Scientist: The target is an SCP2 domain-containing protein from Chloroflexota, possibly just one domain of it: MPTFETAEDMQDVLRAMAELIQADAALLQASKGKNLTISYEFPDLDVFFYTNFLDGSVEAGLDEWEDADIQLTMDSDIFDGMFTGRVNAAKAAMKGELAFSGNVASAMRLQGLMDDFKRLYLQAKG

The starting design is an 85-residue helical minibinder: MALLSRERAEEALDRAERLARRLLREYGSSDNVAFAVAVIAYDALKEALDELIERGLITEEDAEEVFEELERRFERAVREARAAQ

How does it sit?

Colleague: All structures and binding outcomes here are computed predictions, not measurements. The binder's second helix supplies most of the interface. Its Asn32 hydrogen-bonds to the backbone of target Ala93, Leu98 and Phe100, while Phe35 nestles among those residues, Leu72 and Ala107. Further along, binder Tyr42 lies against target Met108, Gln111 and Gly112, and Asp43 hydrogen-bonds to Gln111. The third helix covers target Val104, Ala105 and Met108, with binder Glu71 forming a salt bridge to Arg109. This design is our initial baseline.

Scientist: Do p.Ala36Phe and p.Glu71Lys make it a weaker or a stronger binder?

Colleague: Weaker, by prediction. Binder Phe36 adds target Ala93 to its neighbours, but Tyr27 loses target Met94. Lys71 replaces the salt bridge with a positive charge beside target Arg109, which now pairs with binder Glu68. Repulsion, crowding or both could be responsible.

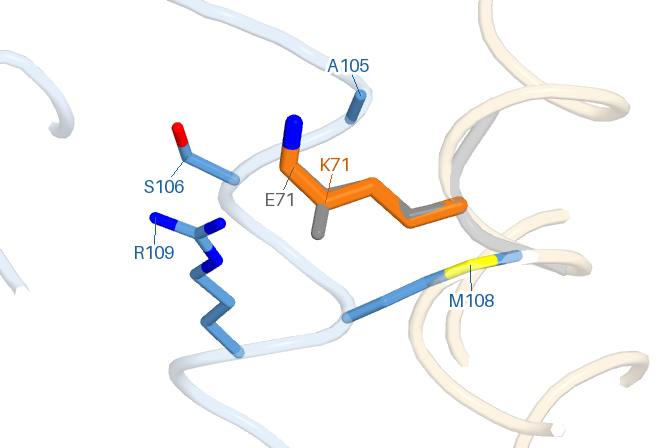
The p.Glu71Lys edit near target Ala105, Met108 and Arg109, with the old side chain gray, the new one orange and target residues blue. These views use one predicted model apiece and draw its polar contacts as dashes; the description keeps to bonds found in a majority of the models.

Scientist: How do p.Glu26Arg and p.Glu68Arg affect the bound state?

Colleague: The modelled bound state is greatly destabilised. Neither position, in the first and third helices respectively, touches the target consistently before or after. Binder Phe74 loses target Val104, but the contacts don't explain so large a drop.

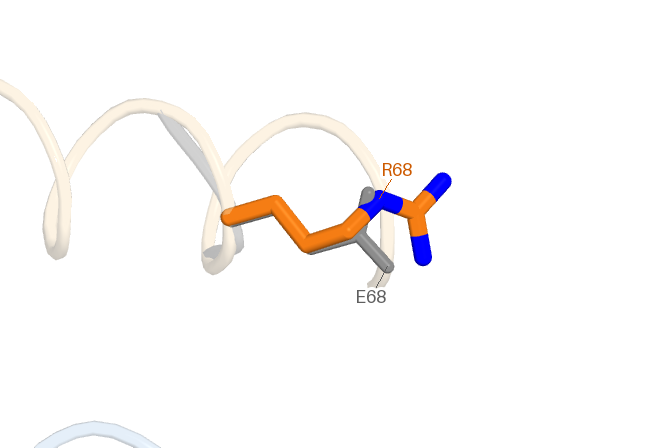
The p.Glu68Arg edit, with the old binder laid onto the new pose and no target residue close enough to draw.

Scientist: What's the verdict on p.Asp31Asn with p.Ala41Val?

Colleague: Indifferent: no real change in predicted binding. Binder Asn31 rests against target Phe100 as aspartate does, suggesting the charge is dispensable. Val41 turns a marginal contact with target Met108 into a fuller one, without apparent reward. The baseline stays.

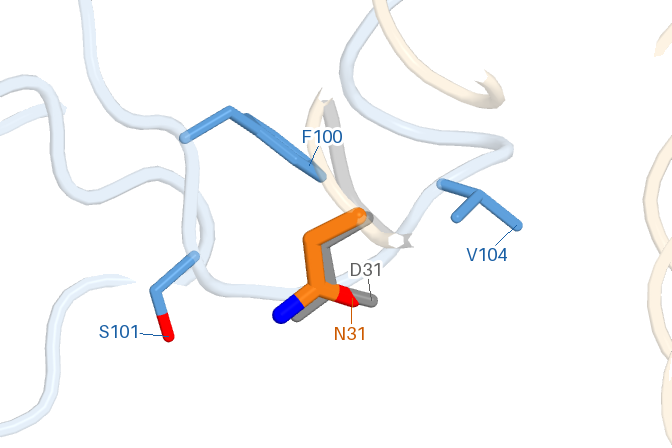
The p.Asp31Asn edit beside target Phe100, Ser101 and Val104.

Scientist: Describe how the variant with p.Asp31Ser and p.Glu71Asp compares with the baseline.

Colleague: It is predicted to bind more weakly. Binder Ser31 keeps target Phe100. Asp71, one carbon shorter than glutamate, loses the salt bridge and only grazes target Ala105, Met108 and Arg109. I infer that reach matters here, though the serine may contribute.

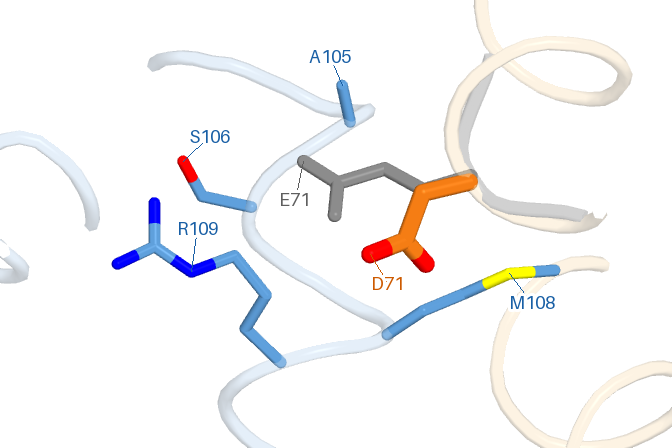
The p.Glu71Asp edit near target Ala105, Met108 and Arg109.

Scientist: What do p.Phe35Trp and p.Glu75Asp do to association?

Colleague: They disrupt the predicted association. Binder Trp35 keeps most of phenylalanine's neighbours but trades target Leu72 for Ala89, while Asp75 still meets target Ala105. The larger ring may fit this hydrophobic pocket less well, but the edits aren't separated.

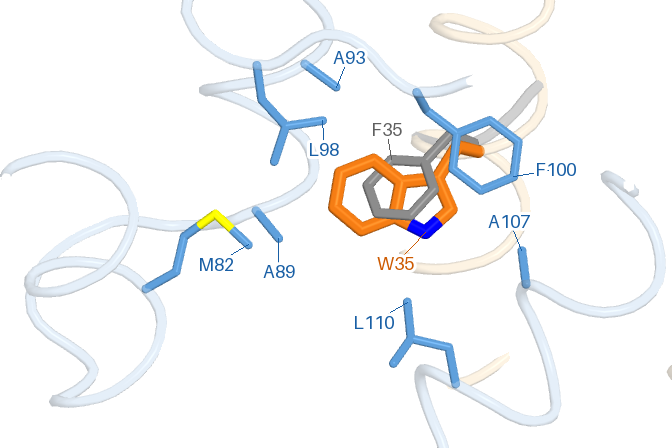
The p.Phe35Trp edit among target Ala89, Ala93, Leu98, Phe100 and Ala107.

Scientist: Is the binder weaker or stronger with p.Ala38Trp and p.Val39His?

Colleague: Much weaker, as modelled. Binder Trp38 extends from target Met108 to Gln111, and His39 hydrogen-bonds to Gln111 but gives up Ala90. Binder Ala34 loses target Val104, and Phe35 loses Leu72 and Ala107. The added bulk probably keeps the second helix from seating closely.

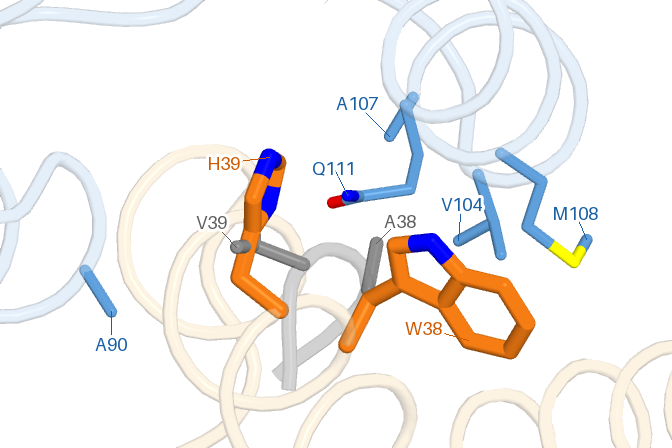
The p.Ala38Trp and p.Val39His edits near target Ala90, Met108 and Gln111.

Scientist: How would you characterise the bound state with p.Val78Ala and p.Arg82Tyr?

Colleague: Essentially unaltered in the prediction. Shrinking binder Val78 leaves only a faint touch on target Val104, and Tyr82 drops arginine's already marginal contact there. This end of the third helix seems peripheral. Neither edit is kept.

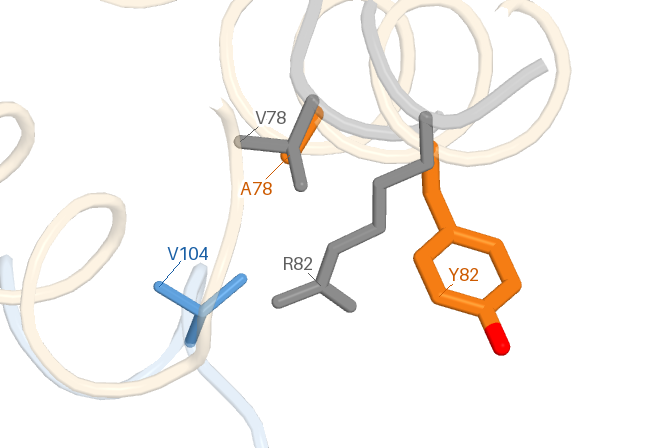
The p.Val78Ala and p.Arg82Tyr edits near target Val104.

Scientist: And the verdict on p.Asn32His with p.Phe35Leu?

Colleague: Strongly unfavorable: much weaker predicted binding. The pose shifts, and binder His32 ends up against target Met108 and Gln111, without asparagine's backbone hydrogen bonds. Leu35 touches only target Ala89 and Leu98. The original pair likely fixes the binder's position, with an amide matching exposed backbone and a ring filling the pocket.

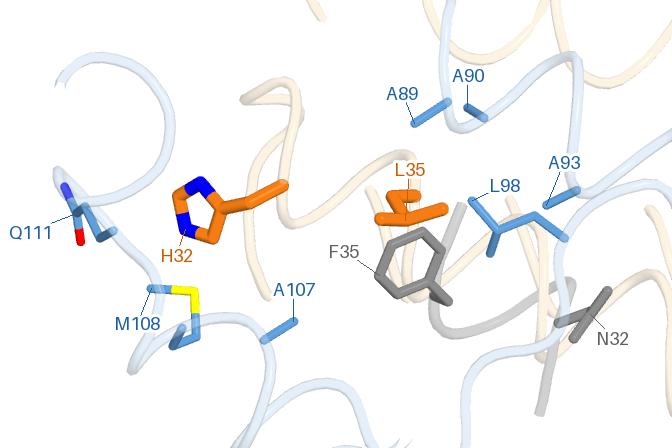
The p.Asn32His and p.Phe35Leu edits with target Ala89, Leu98, Met108 and Gln111.

Scientist: How does the variant with p.Glu68Arg and p.Glu71Met compare?

Colleague: It is predicted to bind more tightly, so it becomes the baseline, with both edits. Binder Met71 gives up the salt bridge but lies against target Ala105, Arg109 and now Met108. A long, flexible, nonpolar side chain plausibly suits that patch and costs less to bury than a charge. Binder Lys46 also loses its salt bridge to target Asp115. Arg68 makes no lasting contact, so methionine is the likelier contributor, though it isn't tested alone.

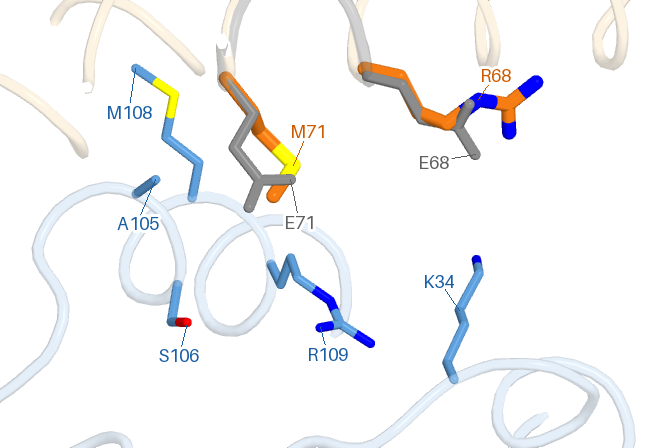
The p.Glu71Met and p.Glu68Arg edits near target Lys34, Ala105, Met108 and Arg109.

Scientist: How does association respond to p.Asn32Leu and p.Ala41Pro?

Colleague: Predicted association is severely disrupted, and the binder can't be placed reliably. Leucine's side chain cannot make binder Asn32's hydrogen bonds, and proline at position 41, where alanine just brushes target Met108, could kink the second helix. Either might suffice.

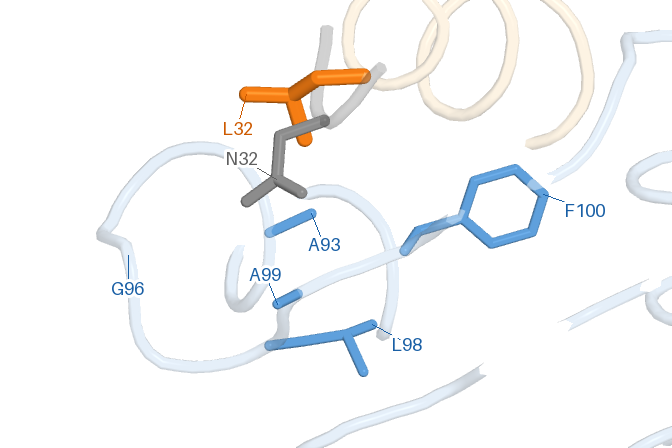
The p.Asn32Leu edit with target Ala93, Leu98 and Phe100.

Scientist: Do p.Asp43Glu and p.Arg82Asn weaken or strengthen binding?

Colleague: They weaken predicted binding greatly. Binder Glu43 keeps the charge but loses the hydrogen bond to target Gln111, and Asn82 loses a faint contact with target Val104. Since tyrosine appears tolerated at 82, I suspect the longer acid misplaces its carboxylate, although that may not explain the whole drop.

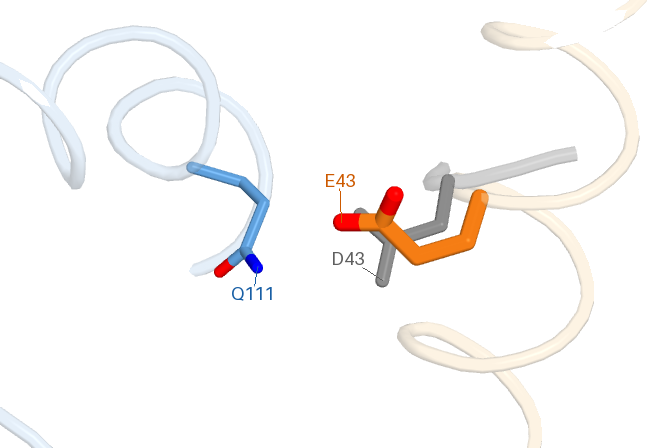
The p.Asp43Glu edit beside target Gln111.

Scientist: What happens to the bound state with p.Val39Ala and p.Met71Glu?

Colleague: It is destabilised in the model. Binder Glu71 restores the salt bridge to target Arg109 and still touches Met108, but Ala39 no longer reaches target Ala90, and Asp43 loses its hydrogen bond. Recovering the charge pair evidently isn't enough, and both edits remove nonpolar surface.

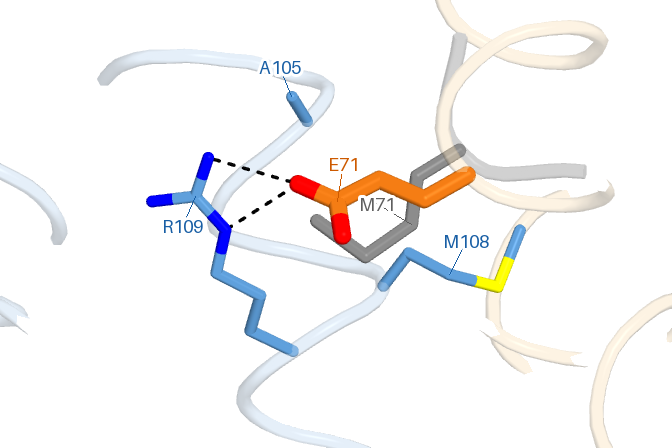
The p.Met71Glu edit near target Ala105, Met108 and Arg109.

Scientist: What's the verdict on p.Ala38Leu and p.Arg82Leu?

Colleague: Very unfavorable: far weaker predicted binding. Binder Leu38 adds target Val104 and Ala107 to its Met108 contact, but Ala34 loses Val104 and Tyr42 loses Met108. Leu82, like arginine, only skims Val104. As with tryptophan, a large residue at 38 seems to gain contacts at its neighbours' expense.

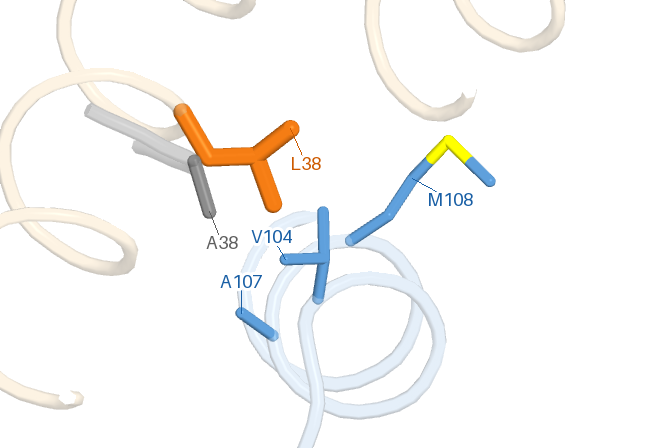
The p.Ala38Leu edit against target Val104, Ala107 and Met108.

Scientist: Describe binding with p.Ala36Val and p.Val39Phe.

Colleague: It is expected to be weaker than the baseline's. Binder Val36 keeps target Ala90 and Met94, while Phe39 leaves Ala90 for Ala107 and Leu110, retaining Gln111. Binder Tyr27 and Val33 both lose target Met94, and Ile40 loses Ala90. The extra bulk may lift the binder off that target helix.

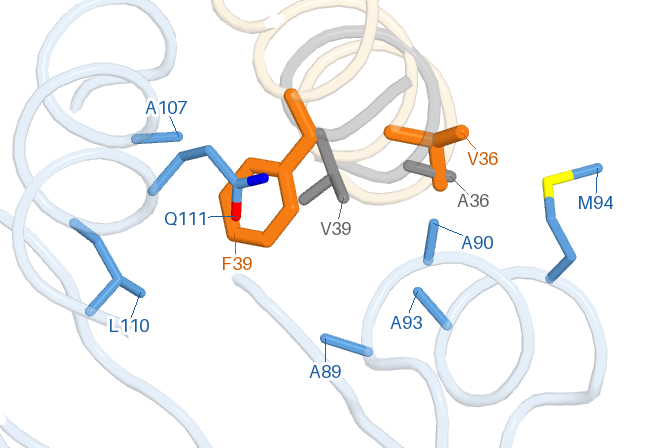
The p.Val39Phe and p.Ala36Val edits among target Ala90, Met94, Ala107, Leu110 and Gln111.

Scientist: Do p.Ile40Thr and p.Glu75Ala alter association?

Colleague: No, predicted association is about the same. The smaller side chains loosen the contacts of binder position 40 with target Ala90 and position 75 with target Ala105. The salt bridge from binder Glu64 to target Lys34 also goes. These all appear minor, and the baseline stands.

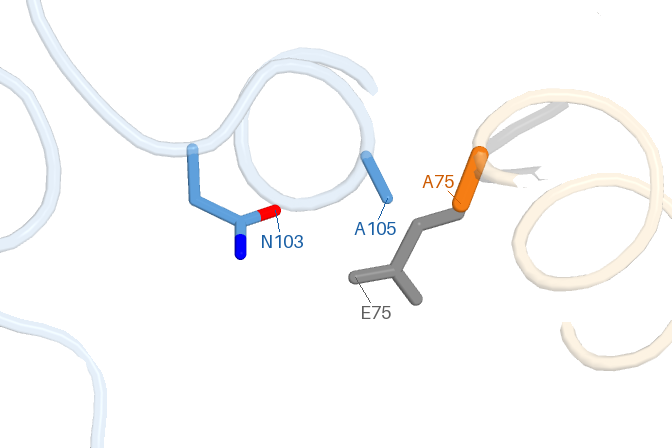
The p.Glu75Ala edit near target Asn103 and Ala105.

Scientist: Would p.Asn32Gly and p.Ala38Leu give a weaker or a stronger binder?

Colleague: A far weaker one in the prediction, with no trustworthy binding arrangement. Glycine removes the binder amide that bonds to the target backbone, and Leu38 again puts bulk where alanine meets target Met108. Leu38 still allows a defined complex in its earlier pairing, which suggests that losing Asn32 adds to the damage.

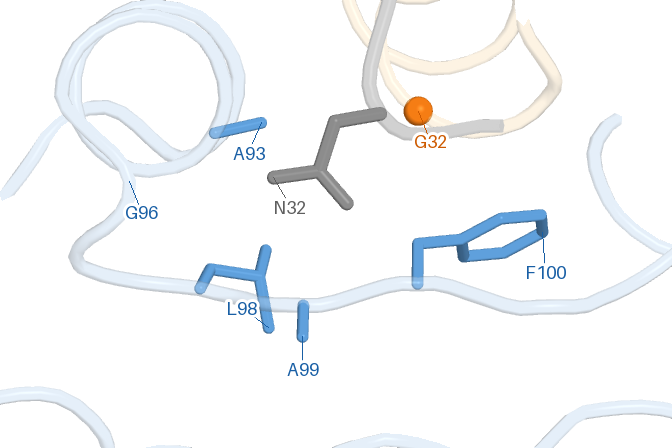
The p.Asn32Gly edit with target Ala93, Leu98 and Phe100.

Scientist: What is the impact of p.Ala38Pro and p.Met71Gln on the bound state?

Colleague: It is predicted to be heavily destabilised, leaving the binder's placement uncertain. Proline lacks the backbone NH a helix needs, so it may distort the binder opposite target Met108. Glutamine makes position 71 more polar at the same patch. I can't apportion the loss.

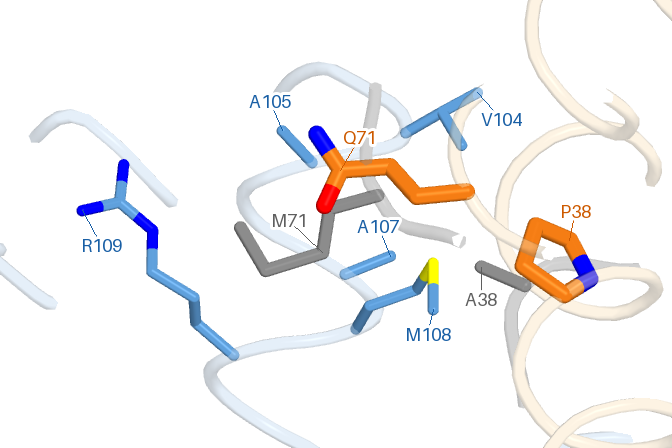
The p.Met71Gln and p.Ala38Pro edits with target Val104, Ala105, Met108 and Arg109.

Scientist: Your verdict on p.Tyr42Asp with p.Glu75Lys?

Colleague: Sharply unfavorable for predicted binding. Binder Asp42 keeps target Gln111 but loses the tyrosine's cover of Met108 and Gly112, and Asp43's hydrogen bond disappears. Lys75 adds target Met108 to its Ala105 contact. Losing the broad ring is the likelier cause, since glycine leaves a flat surface that suits an aromatic face.

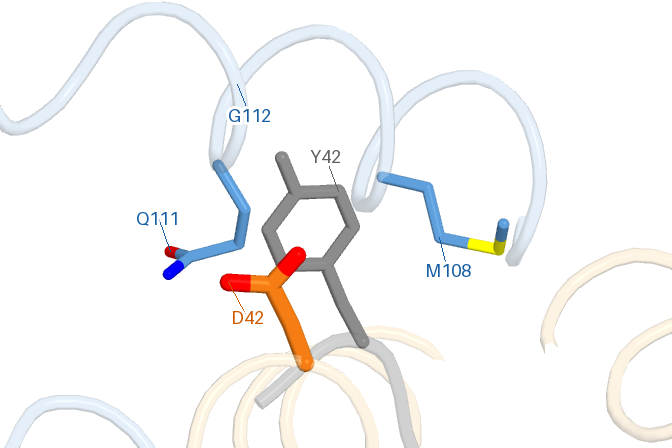
The p.Tyr42Asp edit beside target Met108, Gln111 and Gly112.

Scientist: How does the variant with p.Ala34Val and p.Phe74Leu compare with the baseline?

Colleague: It is predicted to bind more tightly, and both edits are kept. Binder Val34 still meets target Val104, and Leu74 still meets Val104 and Met108. Binder Asn32 settles against target Ala93, Ala38 gains Ala107 and Glu75 gains Val104, while Phe35 loses Leu72 and Ala107, and Glu64 its salt bridge. Growing one side chain and shrinking the other may improve the fit around Val104, but neither can be credited alone.

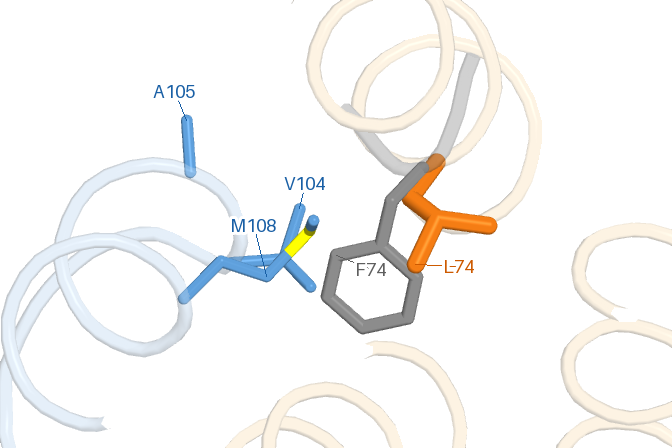
The p.Phe74Leu edit beside target Val104, Ala105 and Met108.

Scientist: Which design comes out best overall?

Colleague: That one, carrying p.Ala34Val, p.Glu68Arg, p.Glu71Met and p.Phe74Leu. It is predicted to bind better than the start, with a confidently modelled interface: MALLSRERAEEALDRAERLARRLLREYGSSDNVVFAVAVIAYDALKEALDELIERGLITEEDAEEVFRELMRRLERAVREARAAQ

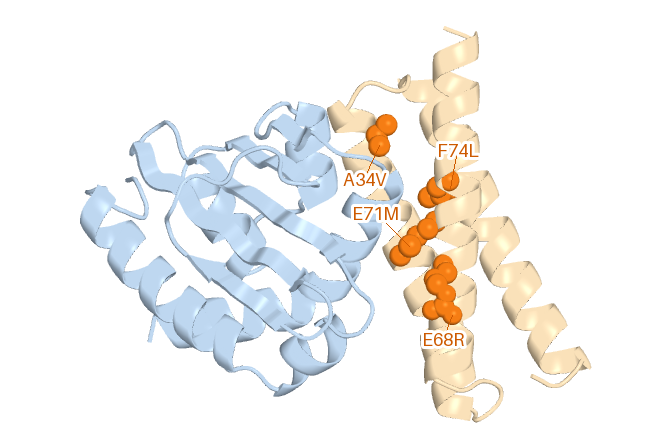
The final complex, with the target pale blue, the binder pale orange and side chains that differ from the start as orange spheres.

Scientist: So what does this target want from a binder?

Colleague: The predictions favor a close, largely nonpolar fit with well-placed hydrogen bonds, though paired edits make each position's role an inference. On the binder's second helix, they favor Asn32 against the backbone of target Ala93, Leu98 and Phe100, with Phe35 in the adjoining pocket. Alanine suits positions 36 and 38, and valine suits 39. Tyr42 covers target Met108 and Gly112, and the short acid Asp43 bonds to Gln111.

Around target Val104, Ala105 and Met108, they favor aliphatic side chains: binder Val34 with Leu74, and the long, nonpolar Met71. The final interface has no salt bridges, and binder positions 31, 40, 75 and 78 tolerate at least some substitutions.

The predictions argue against replacing Asn32, Phe35, Tyr42 or Asp43, adding bulk at 36, 38 or 39, putting proline in the second helix, or using a short or positively charged residue at 71. A new contact seems to be worth little when it unseats the ones around it.